The starting design is a nanobody modelled against a MerR-like DNA binding protein from Hyphomicrobiales. Its CDR2 lies across the target's helices and a neighboring loop, while CDR3 reaches along a strand.

Target sequence: MFKTSDIAAACGVDRATVRSWLSRSPGFQVGTLENGARQFDRVEALALVITGETLSRQLGTPSEVLPIAALIAGGSPGRTVWLYRKDGKLTFSEWQPDVPAVAMPLSALDARL

Starting nanobody: QVQLQESGGGLVQAGGSLRLSCAASGSIFSWHPLGWYRQAPGKQRELVAAIIGPKFREYANSVKGRFTISRDNAANTVYLQMNSLKPEDTAVYYCNVKQYNPRGITLDYWGQGTQVTVSS

Here is the predicted structure of the unmutated complex.
């Protein structure tokens, strides 16, 4: 299990920043309260690391990014995915698109945890 | 191609419960996002609940704690259990599946909708 501080360290941000992602996407359920502290399993933690990387590149808001990051984190970690905006929507592919995109080498992001 | 059929809508008194079902035809991977949306007269369609892969759930704030989304992969069916219904839950409810291939194309499939009416 991972704590908010582990996510913050992996993303290079403070804990308050990680908490703000969650508060700005209040319908999105991630992590479990245990003894007054929110804890995350590895898939949840990876989704949050993908979120932090995506937000640092200014590709979307927490409410746009978290569902996409969750979808990506549920898949194989041994690949690279490309995040980009198309027709006003945040999306991803396992193939480099013809537009500006952010490469997410999932094994490298997973290794930060 | 995915085809979606909603069922389970109807008229119910405030405080009551309904269970919506969405039967999907075609191949659905367990990690395809599945969801329920609703549209009241004169309003935009809004997310009610979604399943994102095997682990993640998202709910609109207005239904959190009252509605539960679930799936039966063997039956290719997604459900919405709606408890403690309020008149403001009155809407047409639509099932949605977002199908993508590994190359990043996301396709939206929608059902025809099922009416839910909550009387006071």
């Amino acid at each position: 299990m991972f704590k908010t501080s582990d996510i913050a360290a992996a993303c290079g941000v403070d804990r308050a920043t990680v908490r703000s992602w969650l508060s700005r996407s209040p319908g999105f359920q991630v992590g479990t309260l245990e003894n007054g502290a929110r804890q995350f399993d590895r898939v949840e933690a990876l989704a949050l690391v993908i979120t932090g990387e995506t937000l640092s590149r200014q590709l979307g808001t927490p409410s746009e990014v978290l569902p996409i990051a969750a979808l990506i984190a549920g898949g194989s970690p041994g690949r690279t995915v490309w995040l980009y905006r198309k027709d006003g929507k945040l999306t991803f592919s396992e193939w480099q698109p013809d537009v500006p995109a952010v490469a997410m080498p999932l094994s490298a992001l997973d290794a930060r945890l | 191609q995915v085809q979606l059929q909603e069922s389970g809508g109807g008229l119910v008194q405030a405080g009551g419960s309904l269970r919506l079902s969405c039967a999907a035809s075609g191949s659905i991977f367990s990690w395809h996002p599945l969801g329920w949306y609703r549209q009241a007269p004169g309003k935009q369609r809004e997310l009610v609940a979604a399943i994102i892969g095997p682990k993640f759930r998202e709910y609109a704030n207005s239904v959190k704690g009252r509605f539960t989304i679930s799936r039966d992969n063997a039956a290719n069916t997604v459900y919405l259990q709606m408890n403690s219904l309020k008149p403001e839950d009155t809407a047409v409810y639509y099932c949605n599946v977002k199908q993508y291939n590994p190359r990043g194309i996301t396709l939206d499939y929608w059902g025809q909708g099922t009416q839910v009416t909550v009387s006071s």

Numbering runs sequentially along each chain, not by an antibody scheme. In CDR2, Ile52 and Phe56 cover a largely nonpolar patch, and Arg57 and Tyr59 form backbone hydrogen bonds with the target loop. In CDR3, Tyr100 rests on target Leu71 and Phe92, and Arg103 on target Trp95. All structures, and all judgments of whether a replacement helps or hurts binding, are computed rather than measured. Each trial is compared with the baseline, the best design so far.

What does R57H+R103I do? Predicted affinity falls, and the nanobody has no reliable placement. Binder Arg57 bonds to target Gln29 through its backbone, which histidine could also do, so losing the long arginine against target Trp95 may matter more.

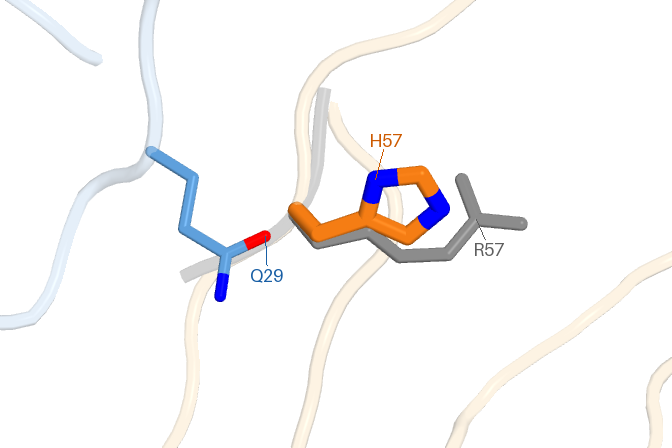
R57H beside target Gln29, with the old side chain gray, the new one orange and target residues blue. The close-ups each come from a single predicted structure, whose polar contacts are dashed; the text goes by what most predictions agree on, which may be fewer bonds.

How does I52G+R57H+R103L compare? It is predicted to bind much worse, with no dependable pose. Glycine removes the side chain that binder Ile52 sets against target Pro67, Ala70 and Leu71, plausibly leaving a hydrophobic gap.

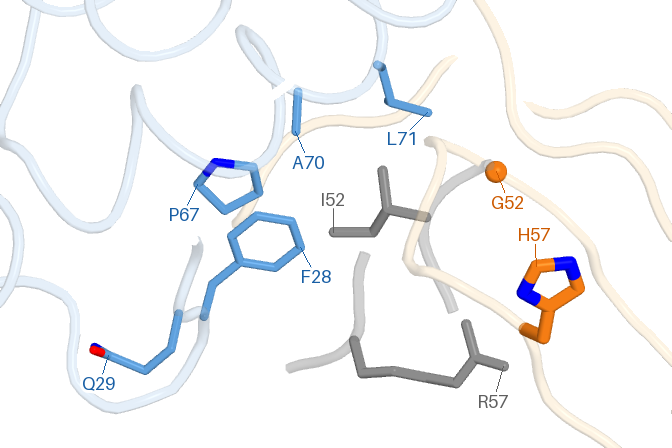
I52G and R57H with target Phe28, Gln29, Pro67, Ala70 and Leu71.

What about P102A+R103N, both in CDR3? The calculation disfavors it and leaves the binding mode uncertain. The original pair lies against target Glu94 and Trp95; alanine may loosen the loop, while asparagine offers the tryptophan less surface.

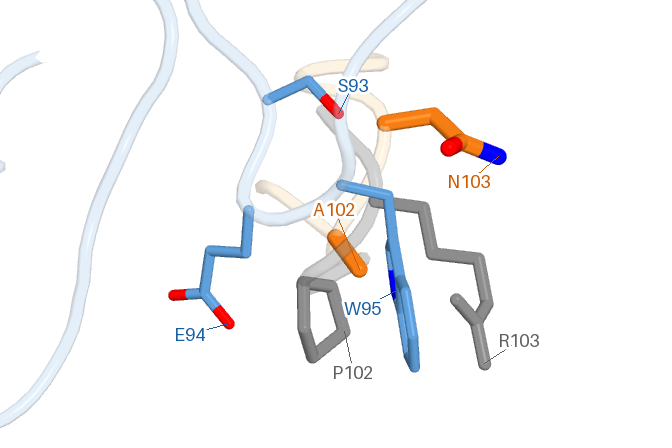
P102A and R103N near target Ser93, Glu94 and Trp95.

Where does R57I+R103G lead? Predicted affinity decreases sharply, and no convincing complex emerges. Glycine leaves no side chain to cover target Trp95 and may make CDR3 floppier, though the CDR2 replacement could contribute.

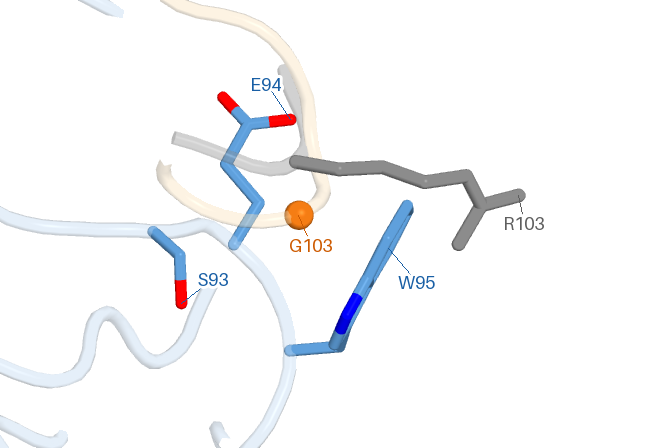
R103G near target Ser93, Glu94 and Trp95.

What happens with F56L+Y59K+Y100N? Modelled binding is far weaker, and the pose is unresolved. Three binder rings disappear together, from against target Phe28, Gln29 and Phe92 respectively. Lost packing is a likely cause, but no single ring can be blamed.

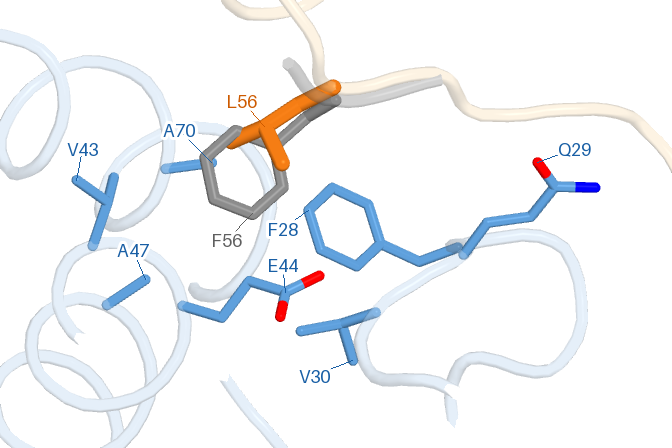
F56L laid onto the baseline pose, with target Phe28, Val43, Glu44 and Ala70.

How does P33T+P102R fare? Predicted affinity rises greatly, making this the new baseline. Binder Arg102 keeps proline's backbone hydrogen bond to target Glu94 and adds a salt bridge to its carboxylate. In CDR1, Thr33 only grazes target Leu71, where proline had packed, while binder Trp31 now settles against target Leu71, Phe92 and Glu94. Both the charge pairing and this rearrangement may help.

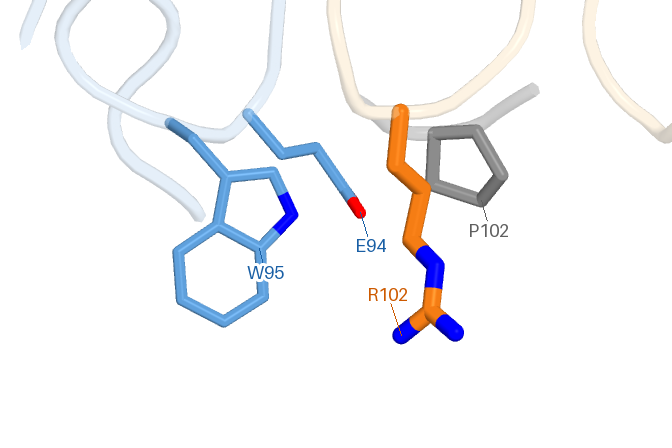
P102R with target Glu94 and Trp95.

What comes of W31Y+G53A+R57K? It is predicted to bind better, and all three replacements carry forward. Binder Tyr31 gives up tryptophan's contacts with target Gly75 and Ser76, but keeps the others and adds a hydrogen bond to Glu94. A ring with a polar tip seems suited to this mixed surface. In CDR2, Ala53 makes only slight contact and Lys57 preserves the backbone bond. Binder Gly104 also gains a backbone bond to target Phe92.

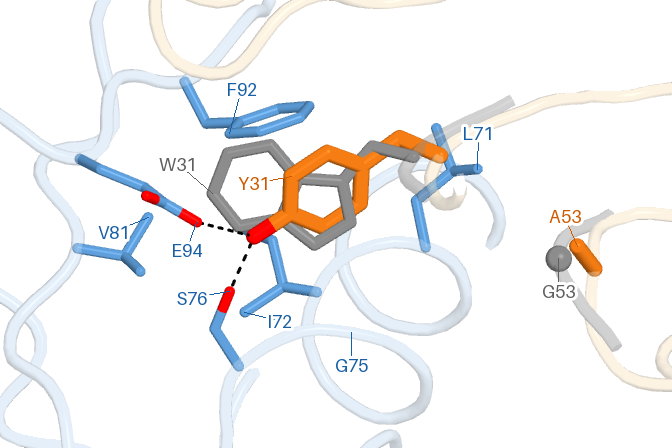
W31Y and G53A with target Leu71, Gly75, Ser76, Phe92 and Glu94.

And Y31F+F56I? Predicted affinity drops steeply, with no trustworthy pose. Phenylalanine lacks the hydroxyl that binder Tyr31 offers target Glu94, and isoleucine probably cannot fill the space binder Phe56 occupies among target Phe28, Val43, Ala47 and Ala70.

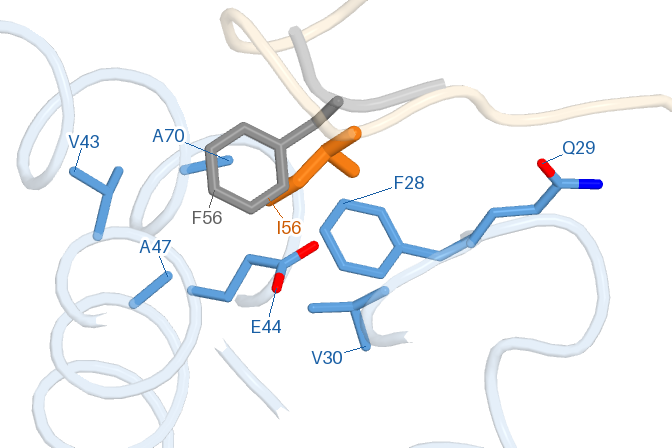
F56I laid onto the baseline pose, among target Phe28, Val43, Ala47 and Ala70.

How does CDR3 respond to N101L+R102Y+G104D? The variant is strongly disfavored by the calculation. Binder Tyr102 still meets target Trp95 but loses the interactions with Glu94. Binder Asp104 forfeits glycine's hydrogen bonds to target Thr91 and Phe92, perhaps because that backbone shape needs glycine, and binder Leu101 finds no lasting contact.

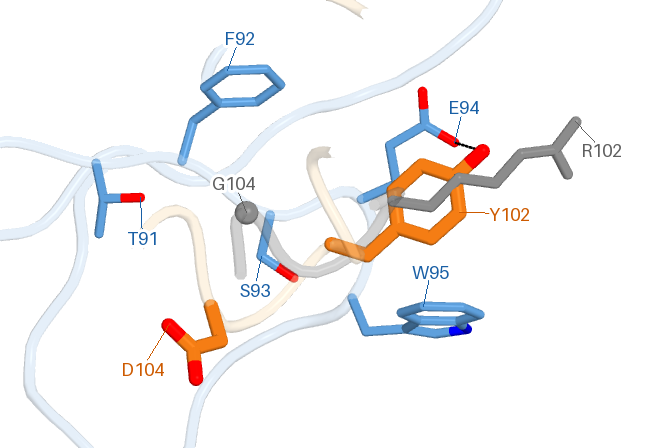
R102Y and G104D along target Thr91 through Trp95.

What is the effect of I52R+R103K? It is predicted to diminish binding greatly, and the placement becomes uncertain. Arginine at binder position 52 would push a charge into a nonpolar patch, while lysine lacks the flat guanidinium group that can lie against target Trp95.

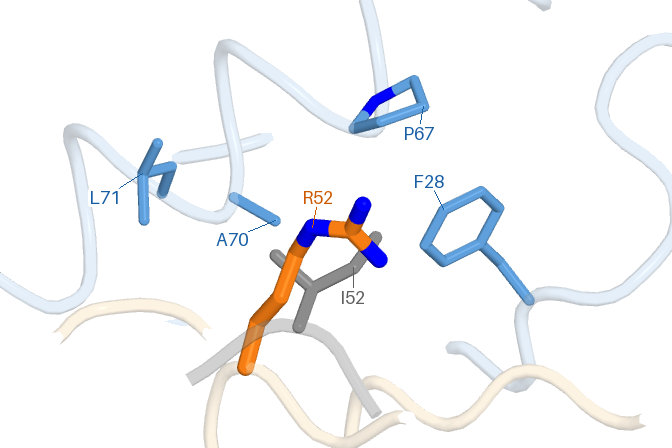
I52R with target Phe28, Pro67, Ala70 and Leu71.

How does Y31Q+I52Y+R103L turn out? Predicted affinity falls a long way. Binder Tyr52 retains most of isoleucine's contacts, but binder Gln31 loses the ring's packing and its hydrogen bond to target Glu94. Binder Leu103 leaves target Trp95, and the backbone bond to target Phe92 disappears, suggesting that the damage lies mainly in CDR1 and CDR3.

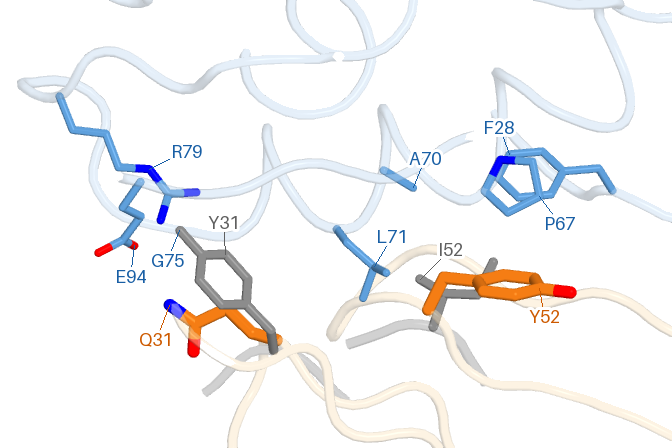
I52Y and Y31Q with target Phe28, Pro67, Leu71, Arg79 and Glu94.

What does I52L+Y59W change? Predicted affinity decreases. Binder Leu52 no longer reaches target Ala70, and binder Trp59 keeps its backbone bond to target Gly27 but stops resting on Gln29. Shape appears to matter here even when the chemistry is similar.

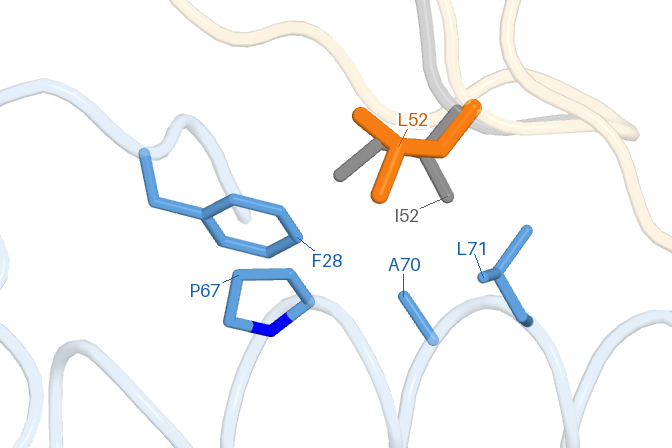
I52L with target Phe28, Pro67, Ala70 and Leu71.

What about Y59N+R102Y+G104I? It is predicted to bind far worse, without a settled pose. Plausible costs include losing the ring against target Gln29, losing the salt bridge to target Glu94, and putting a branched side chain where binder Gly104 hugs the strand.

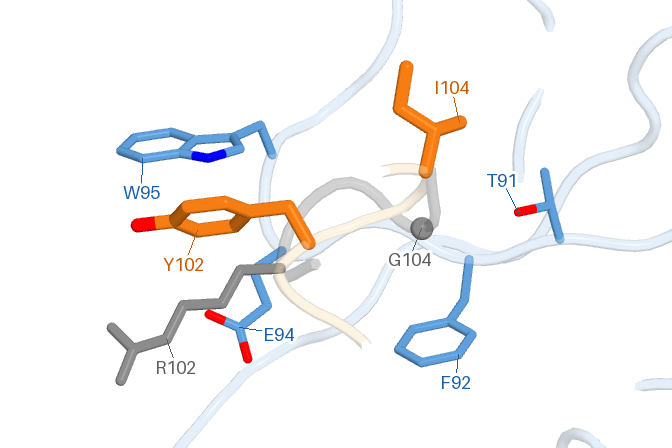
R102Y and G104I with target Thr91, Phe92, Glu94 and Trp95.

Where does A53T+Y100R land? Predicted affinity is much lower, and the complex is poorly defined. Binder Arg100 would bring charge to hydrophobic target Leu71 and Phe92, while threonine may crowd the helix that binder Ala53 just brushes.

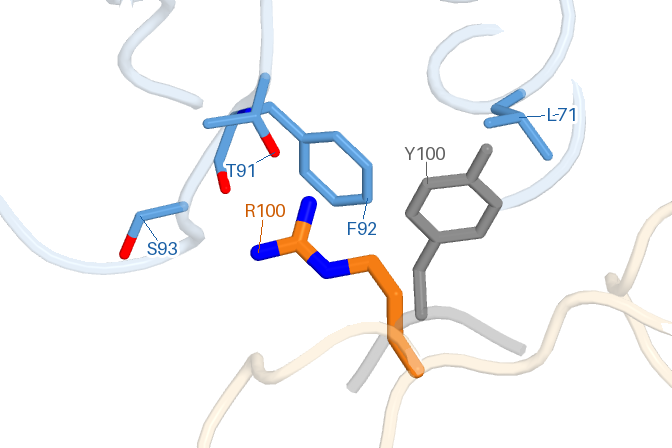
Y100R laid onto the baseline pose, near target Leu71 and Phe92.

How does F56Y+Y59S perform? The calculation heavily disfavors it and finds no secure placement. The hydroxyl added at binder position 56 may fit poorly in its mostly nonpolar pocket, and serine removes the ring lying on target Gln29.

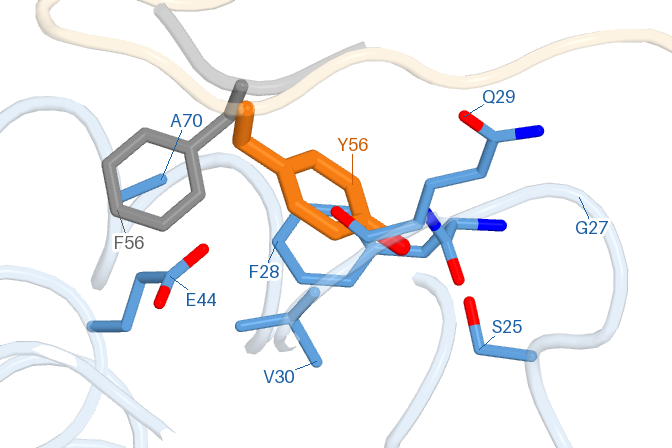
F56Y laid onto the baseline pose, with target Phe28, Val30, Glu44 and Ala70.

What follows from N101S+T106I? Predicted affinity increases, and the pair joins the baseline. Binder Thr106 had no consistent contact, whereas isoleucine lies against target Lys89 and Thr91, probably using their nonpolar portions. Binder Ser101 stays marginal, like the asparagine before it. Binder Tyr100 gains contact with target Ile68, and binder Arg102 a hydrogen bond with target Ser93, although CDR2 sheds some packing.

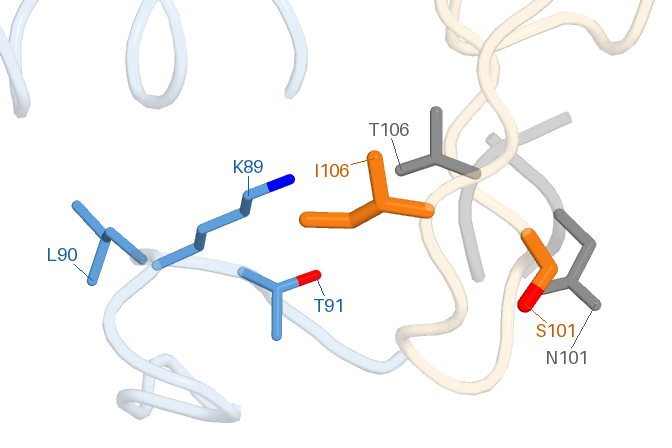
T106I and N101S with target Lys89, Leu90 and Thr91.

What does Y31H+R103Q+G104S bring? It is predicted to weaken binding substantially. Binder His31 merely skims target Leu71, binder Gln103 hardly meets target Trp95, and binder Ser104 contacts target Ser93 instead of bonding to Thr91 and Phe92. The hold around the strand appears to loosen broadly.

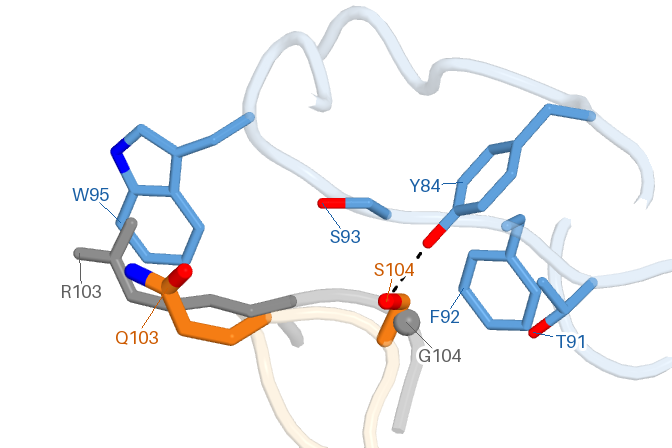
G104S and R103Q with target Tyr84, Thr91, Phe92, Ser93 and Trp95.

And how does A53G+F56Y fare? Predicted affinity falls sharply, leaving no reliable pose. Earlier baselines accommodated glycine at binder position 53, so the added tyrosine hydroxyl is the likelier problem, though it is never tested alone.

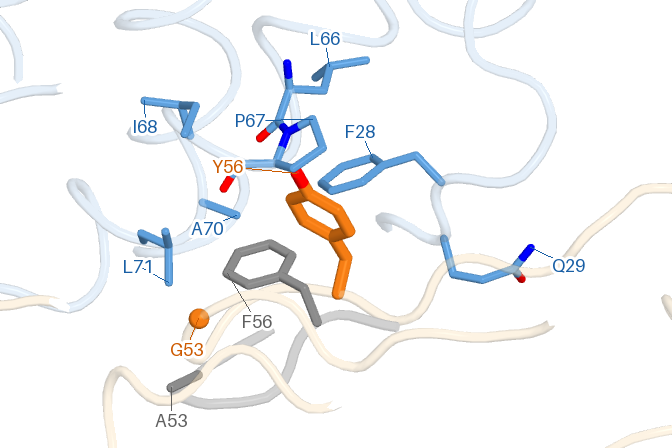
F56Y and A53G laid onto the baseline pose, with target Phe28, Pro67, Ala70 and Leu71.

The best design overall carries W31Y+P33T+G53A+R57K+N101S+P102R+T106I. Its interface is confidently modelled, and it is predicted to bind far better than the start.

Final nanobody: QVQLQESGGGLVQAGGSLRLSCAASGSIFSYHTLGWYRQAPGKQRELVAAIIAPKFKEYANSVKGRFTISRDNAANTVYLQMNSLKPEDTAVYYCNVKQYSRRGIILDYWGQGTQVTVSS

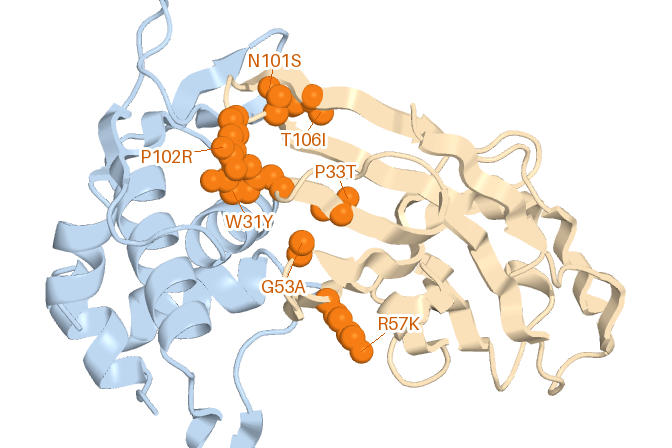
The final complex, with the target pale blue, the binder pale orange and side chains that differ from the start as orange spheres.

Because replacements always come in groups, the preferences of single positions are inferences. Over the target's nonpolar patch, the predictions favor closely fitting hydrophobic side chains: binder Ile52 and Phe56, with Tyr100 covering target Leu71 and Phe92. Along the target loop, backbone bonds let binder position 57 be arginine or lysine, while position 59 does best as tyrosine.

Around target Glu94, they favor a hydrogen-bonding ring at binder position 31 and arginine at 102. The rest of CDR3 does best with Arg103 against target Trp95, Gly104 close to the strand, and Ile106 extending the packing. The things to avoid are charge at binder positions 52 or 100, an aliphatic or hydroxyl-bearing substitute for Phe56, a side chain at 104, and the loss of either CDR3 arginine.